Scientist: The target is a MoaD/ThiS family protein from Gammaproteobacteria: MNDLSAASETREVGINLFGGFRQFRKESTLSVNMESTFTVADLRRKVAGVFADDQEALSLLKASAFATDTRVLDETETVPTDVALALLPPVCGG

The starting binder is an antibody Fv, numbered sequentially along each chain: VH: EVQLVESGGGLVQPGGSLRLSCAASGFTSIMSEAHWVRQAPGKGLEWVAATIVPTGKTTYADSVKGRFTISADTSKNTAYLQMNSLRAEDTAVYYCARIPFGKGAGFDYWGQGTLVTVSS VL: DIQMTQSPSSLSASVGDRVTITCRASQSIRGSVAWYQQKPGKAPKLLIYSDDNLQSGVPSRFSGSRSGTDFTLTISSLQPEDFATYYCQQEYWSSTFGQGTKVEIK

The two are predicted to dock like this:
Amino acid sequence: MNDLSAASETREVGINLFGGFRQFRKESTLSVNMESTFTVADLRRKVAGVFADDQEALSLLKASAFATDTRVLDETETVPTDVALALLPPVCGG
Amino acid sequence: EVQLVESGGGLVQPGGSLRLSCAASGFTSIMSEAHWVRQAPGKGLEWVAATIVPTGKTTYADSVKGRFTISADTSKNTAYLQMNSLRAEDTAVYYCARIPFGKGAGFDYWGQGTLVTVSS
Amino acid sequence: DIQMTQSPSSLSASVGDRVTITCRASQSIRGSVAWYQQKPGKAPKLLIYSDDNLQSGVPSRFSGSRSGTDFTLTISSLQPEDFATYYCQQEYWSSTFGQGTKVEIK
């Protein structure tokens, strides 16, 4: 059974773009609408939709991490609702 | 209020080394980009290096690659520029600039600058 | 690498004049440009970010625009405190500044 009740309560999620991600957009922040509860994996898929026509951005996104102001988030974890978010390009391999 | 304070400039012989520091205070987040920008006497601004705090991803201007290393210590909220194999053309005022978490683009925070003179 | 070519290199103007400074990118960019003012002995000051957004505390006589590879800073009515050097900067990971434009009193 698909439960669509969570989709009726959505919120706007702001993501600060770091480093090389600023080359793809005029604005240094990205806003997406998400369900009130979502994982990092869900967020990555939504952001991938924003960059759907940009293979360079999609490749960088695959290698990048989502973070709060204090820590990097795991792919399967539920994103905290009370913190600002960042999209960080990869640490190693440049 | 955000403040950036550079230190470590001075007079050094060609081939010598210096380490610059940029201490930051007043940021609400440890996430930011730290940049070094230099200005030779009577000349324009030249971007030198950047790092993403705290992840450590770095990039450099071609003129300094292999000689300069940017780094950061998140526990001290301080960025560094290690300058090796210094040349006369590296003589400049070195500015620290930051792009803080949650701010727009552009360098809205700059330090006062620290002078590096490379001379025999 | 993308180069930012700024013009003119200098200009003389009077209080009240409309002043326009252009920065041209060497190729098309998807990112944006910032503009800075610098007075002698001081750090640069951000005026405009993301092509056309006025930084907080900057007078509304300053504006930015973009057309293709050309980015423009305009001062609609020059004031005595506006005599300074102006720089454009590509807002990108490997940032590049224009060469600067000195605005002098006529």

Where do they meet?

Colleague: The heavy chain covers target F18 and the strand around L88, reaching D69 and R22. The light chain meets target G19, G20, Q23, F24, K26 and D54. All structures and mutation effects here are computed, not measured.

Scientist: The first round changes heavy-chain M to V at position 31. Does that reduce binding?

Colleague: No, predicted binding rises greatly, making this the running best. In CDR-H1, methionine rests against target D69 and L88. Valine keeps both and adds F18, while its backbone and that of heavy-chain I30 hydrogen-bond to D69's backbone. The shorter, branched side chain may let the loop settle closer.

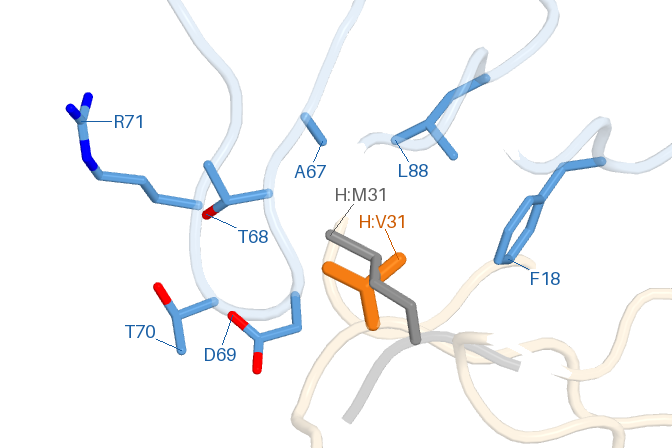
Heavy-chain M to V at position 31 near target F18, D69 and L88, with the old side chain gray, the new orange and target residues blue. Only one of the repeated predictions is pictured each time, with dashes for its possible hydrogen bonds; the text follows the consensus of the predictions, so the two can differ.

Scientist: What do heavy-chain A to Q at position 34 and K to D at position 57 do to binding?

Colleague: They strengthen it in the prediction, and both carry forward. Position 34 has no steady target contact either way. In CDR-H2, lysine lies against target P90, whereas aspartate skims P89 through C92. Heavy-chain S29 gains a hydrogen bond to target D69, and heavy-chain T55 meets target L88. Neither mutation can be credited alone.

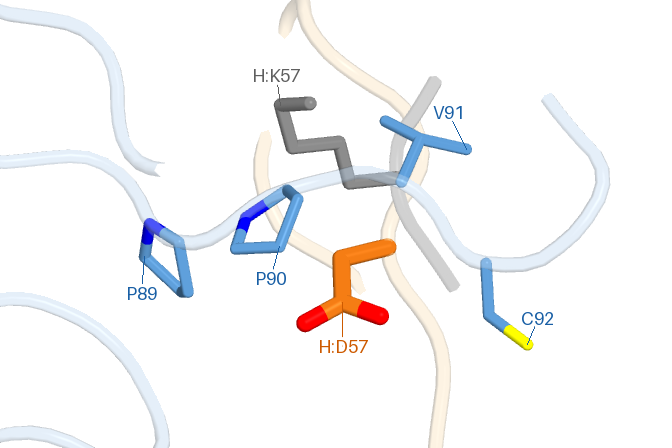
Heavy-chain K to D at position 57, with target P89 through C92.

Scientist: Is heavy-chain I to H at position 30, with V to Y at position 31, a downgrade?

Colleague: Yes, a large predicted downgrade. Histidine keeps the backbone bond to target D69 and adds T70. Tyrosine spreads across more of that loop but loses valine's backbone bond, and heavy-chain S29 loses its bond too. Extra bulk from either mutation may displace CDR-H1.

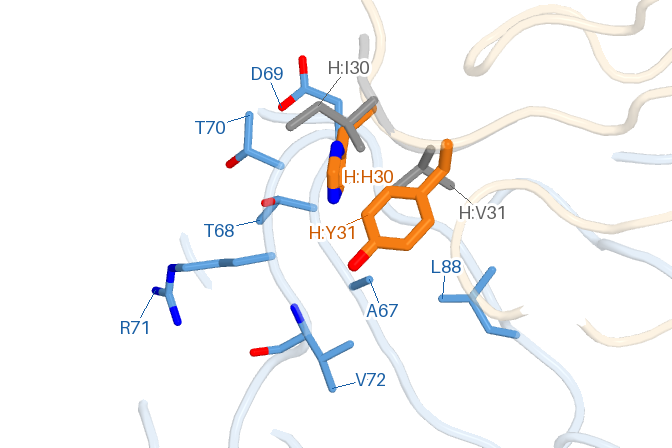
Heavy-chain I to H at position 30 and V to Y at position 31, with target A67 through V72.

Scientist: Does light-chain R to K at position 30 improve on the running best?

Colleague: No, predicted binding is on a par, so arginine stays. Both long, positive residues lie against target F24, form a salt bridge with D54 and bond backbone to backbone with K26.

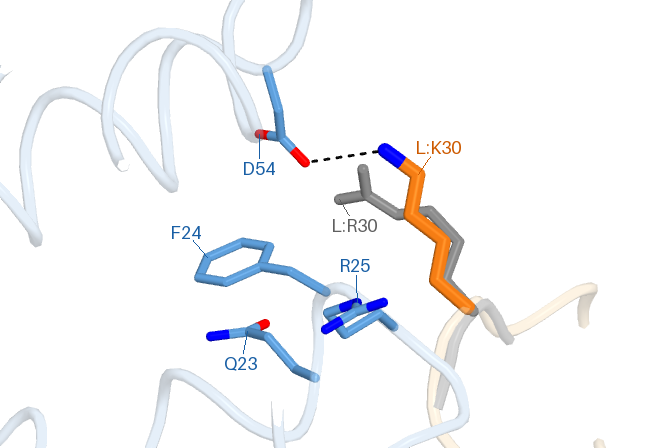
Light-chain R to K at position 30, with target F24 and D54.

Scientist: Evaluate heavy-chain V to N at position 31 with F to A at position 101: better, worse or equivalent?

Colleague: A far worse binder, as modelled. Asparagine bonds to target T68's backbone instead of D69's. In CDR-H3, phenylalanine covers target T68, D69 and A84 through A86, while alanine reaches only F18. Losing that aromatic cover is plausibly costly, though this round cannot separate the mutations.

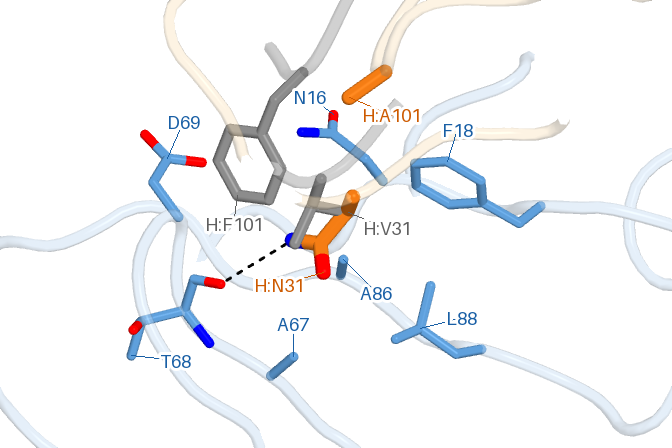
Heavy-chain V to N at position 31 and F to A at position 101, with target F18, D69 and A86.

Scientist: Does light-chain G to S at position 31 make the association less stable?

Colleague: Yes, it is predicted to be less stable. Both residues merely graze the target around R22 and Q23. Light-chain E91 loses a hydrogen bond to the former, and light-chain Y92 gains one to the latter. These contacts don't clearly explain the decline.

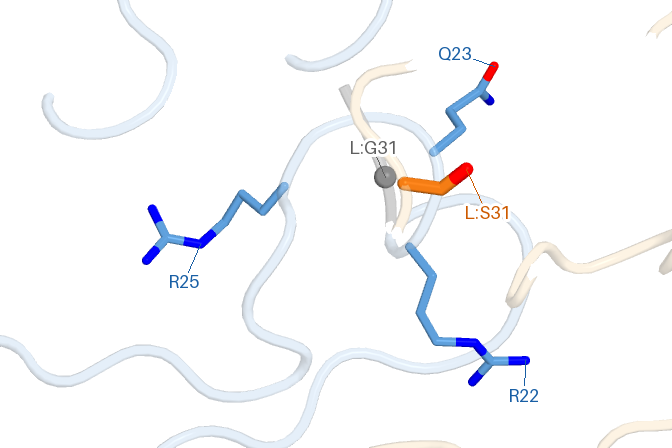
Light-chain G to S at position 31, with target R22, Q23 and R25.

Scientist: Does heavy-chain E to D at position 33 reduce binding?

Colleague: Yes, predicted binding falls sharply. Glutamate touches target F18, hydrogen-bonds to G19's backbone and forms a salt bridge with R22. Aspartate keeps only F18. It has the same charge but is one carbon shorter, apparently too short for those polar partners.

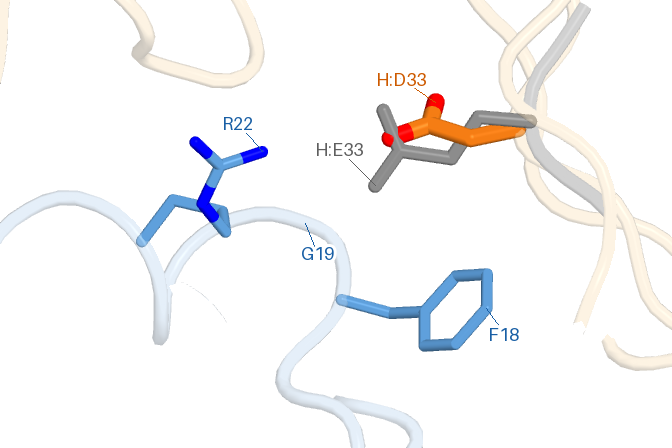
Heavy-chain E to D at position 33, with target F18, G19 and R22.

Scientist: What does light-chain Y to K at position 92 do?

Colleague: Nothing notable; computed binding holds steady, and tyrosine stays. This CDR-L3 ring leans on target Q23, while lysine only brushes R22, suggesting the ring contributes little.

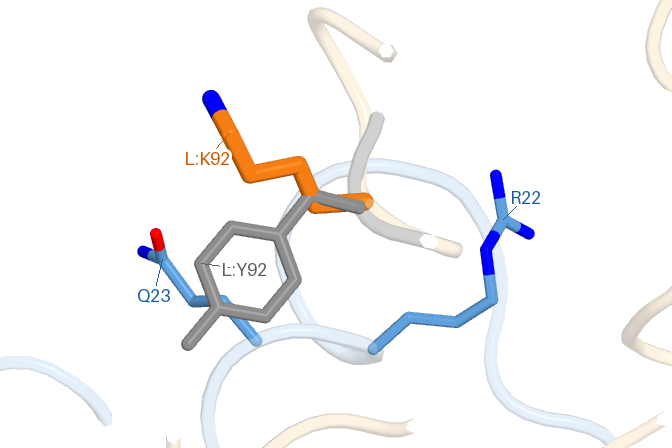
Light-chain Y to K at position 92, with target R22 and Q23.

Scientist: Is heavy-chain K to Y at position 103, with light-chain S to Y at position 32, a downgrade?

Colleague: Yes, a predicted downgrade. Position 103 goes from grazing target N16 to resting on T29. Light-chain Y32 keeps serine's contacts with target K26 and adds R25. However, light-chain R30 loses its backbone bond to target K26, and heavy-chain I52 leaves target F18. Either ring may shift the fit.

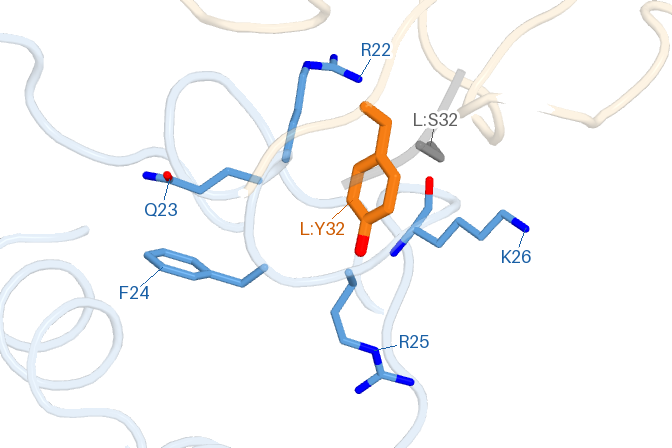
Light-chain S to Y at position 32, with target R25 and K26.

Scientist: Does heavy-chain T to Y at position 55, with light-chain Y to E at position 92, improve binding?

Colleague: No, predicted binding declines. Heavy-chain Y55 keeps threonine's contact with target L88 and adds V72. Light-chain E92 meets target Q23, as tyrosine does. The contacts offer no clear cause.

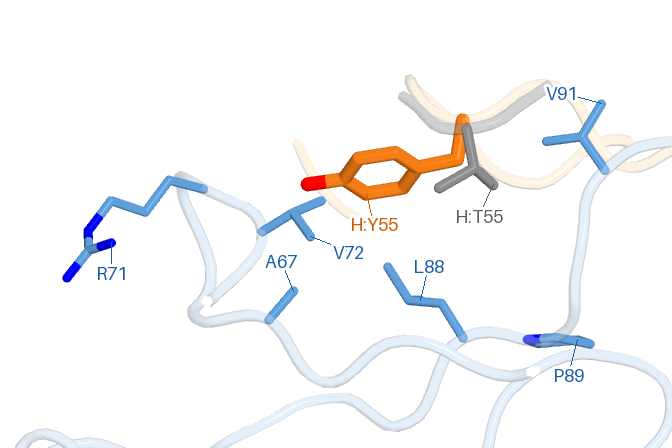
Heavy-chain T to Y at position 55, with target V72 and L88.

Scientist: Evaluate heavy-chain T to Y at position 55 alone: better, worse or equivalent?

Colleague: A worse binder in the prediction, so this mutation could account for the previous round. Beyond threonine's contact with target L88, tyrosine reaches V72 and V91 and bonds to V72's backbone. Why it loses despite those additions is unclear.

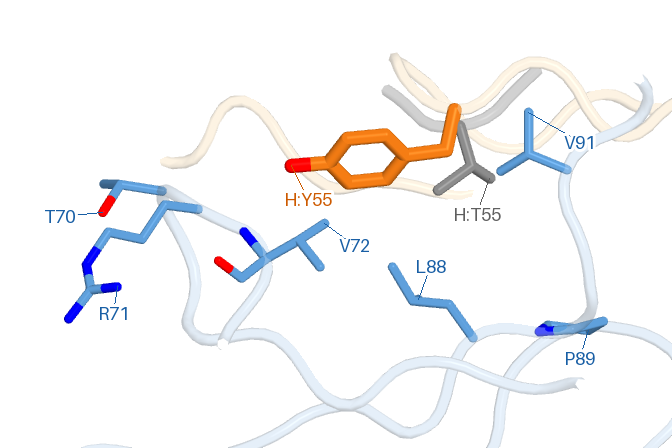
Heavy-chain T to Y at position 55, with target V72, L88 and V91.

Scientist: Does heavy-chain S to A at position 29 destabilize the association?

Colleague: No, modelled stability is about the same, and serine stays. Removing the hydroxyl removes its hydrogen bond to target D69's backbone, so that bond seems dispensable.

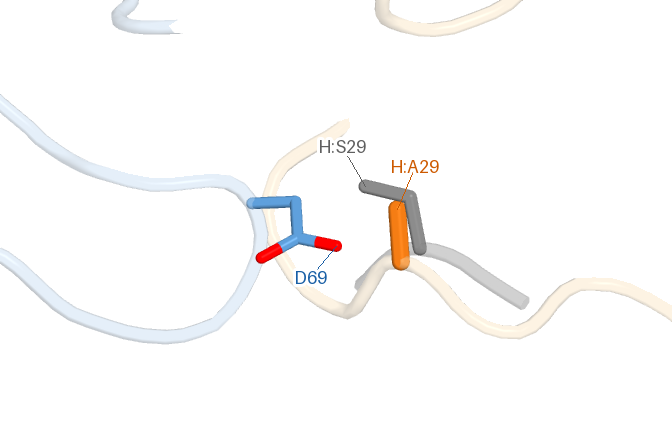
Heavy-chain S to A at position 29, with target D69.

Scientist: Does light-chain S to G at position 32 reduce binding?

Colleague: No, it increases predicted binding and becomes the running best. Serine presses against target K26 and bonds to its backbone, whereas glycine hardly reaches it. Lost contacts don't explain a gain, but CDR-L1 may benefit from extra room or flexibility.

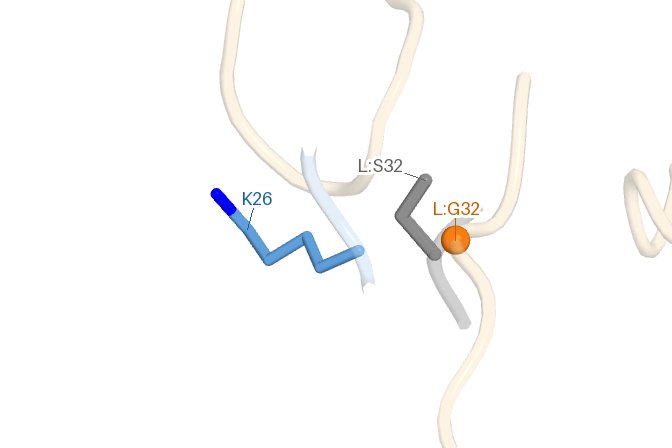
Light-chain S to G at position 32, with target K26.

Scientist: What does light-chain Y to S at position 92 do?

Colleague: Predicted binding holds steady, and tyrosine remains. Like lysine, serine gives up target Q23 and skims R22, again suggesting a tolerant position.

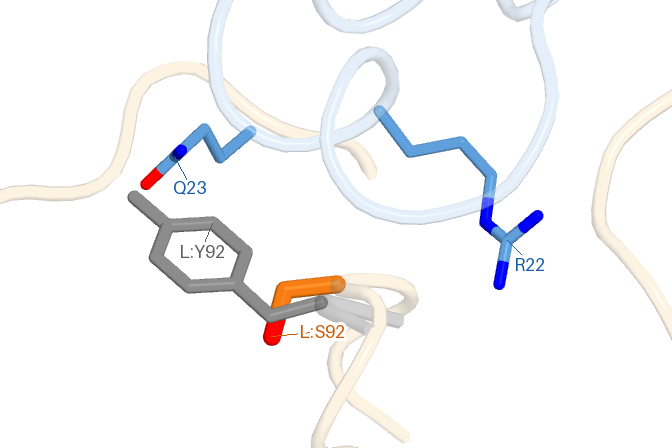
Light-chain Y to S at position 92, with target R22 and Q23.

Scientist: Is light-chain R to K at position 30 a downgrade from this running best?

Colleague: No, the prediction is essentially a lateral move, so arginine stays. Lysine again preserves the contacts with target F24, K26 and D54. Light-chain S50 and N53 gain contacts with target K26 and E27, respectively, without evident benefit.

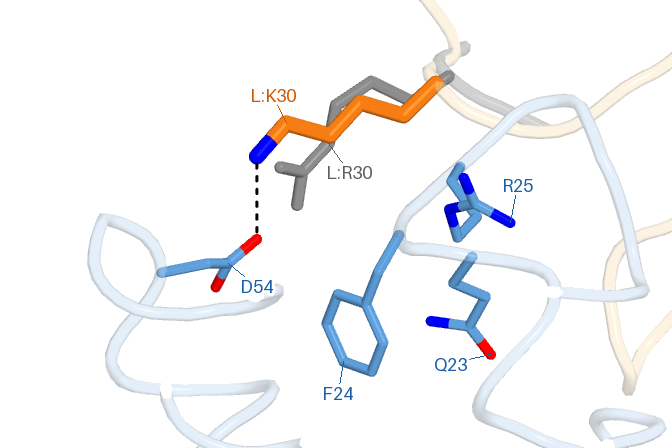
Light-chain R to K at position 30, with target F24 and D54.

Scientist: Which design is best overall?

Colleague: The one with heavy-chain V31, Q34 and D57 and light-chain G32, predicted to bind far better than the start: VH: EVQLVESGGGLVQPGGSLRLSCAASGFTSIVSEQHWVRQAPGKGLEWVAATIVPTGDTTYADSVKGRFTISADTSKNTAYLQMNSLRAEDTAVYYCARIPFGKGAGFDYWGQGTLVTVSS VL: DIQMTQSPSSLSASVGDRVTITCRASQSIRGGVAWYQQKPGKAPKLLIYSDDNLQSGVPSRFSGSRSGTDFTLTISSLQPEDFATYYCQQEYWSSTFGQGTKVEIK

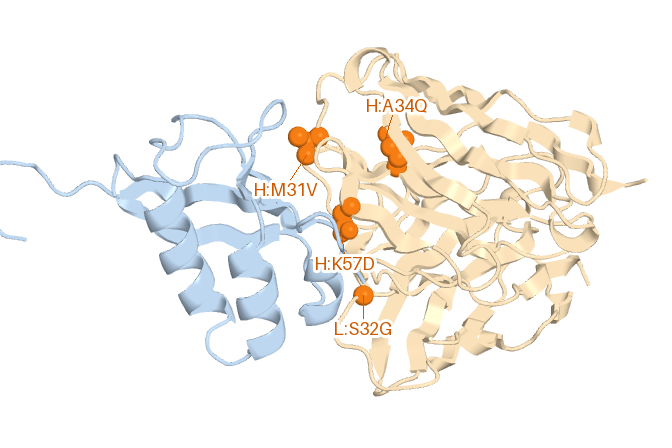
The final complex, with the target pale blue, the binder pale orange and the changed side chains as orange spheres.

Scientist: What does this target want from a binder?

Colleague: In the heavy chain, the predictions favor compact, nonpolar V31 beside target F18 and D69, and E33, long enough to reach target G19 and R22. They probably also favor aromatic F101 over the target's A84 to A86 stretch, though that evidence comes from paired mutations. Heavy-chain Q34 and D57 are supported only as a pair.

In the light chain, they favor glycine at 31 and 32, accept arginine or lysine at 30 opposite target D54, and tolerate lysine or serine at 92. They argue against shortening heavy-chain E33 or placing tyrosine at heavy-chain 55 and, less certainly, against bulky rings at heavy-chain 31 or light-chain 32. Touching more of this target does not by itself improve predicted binding.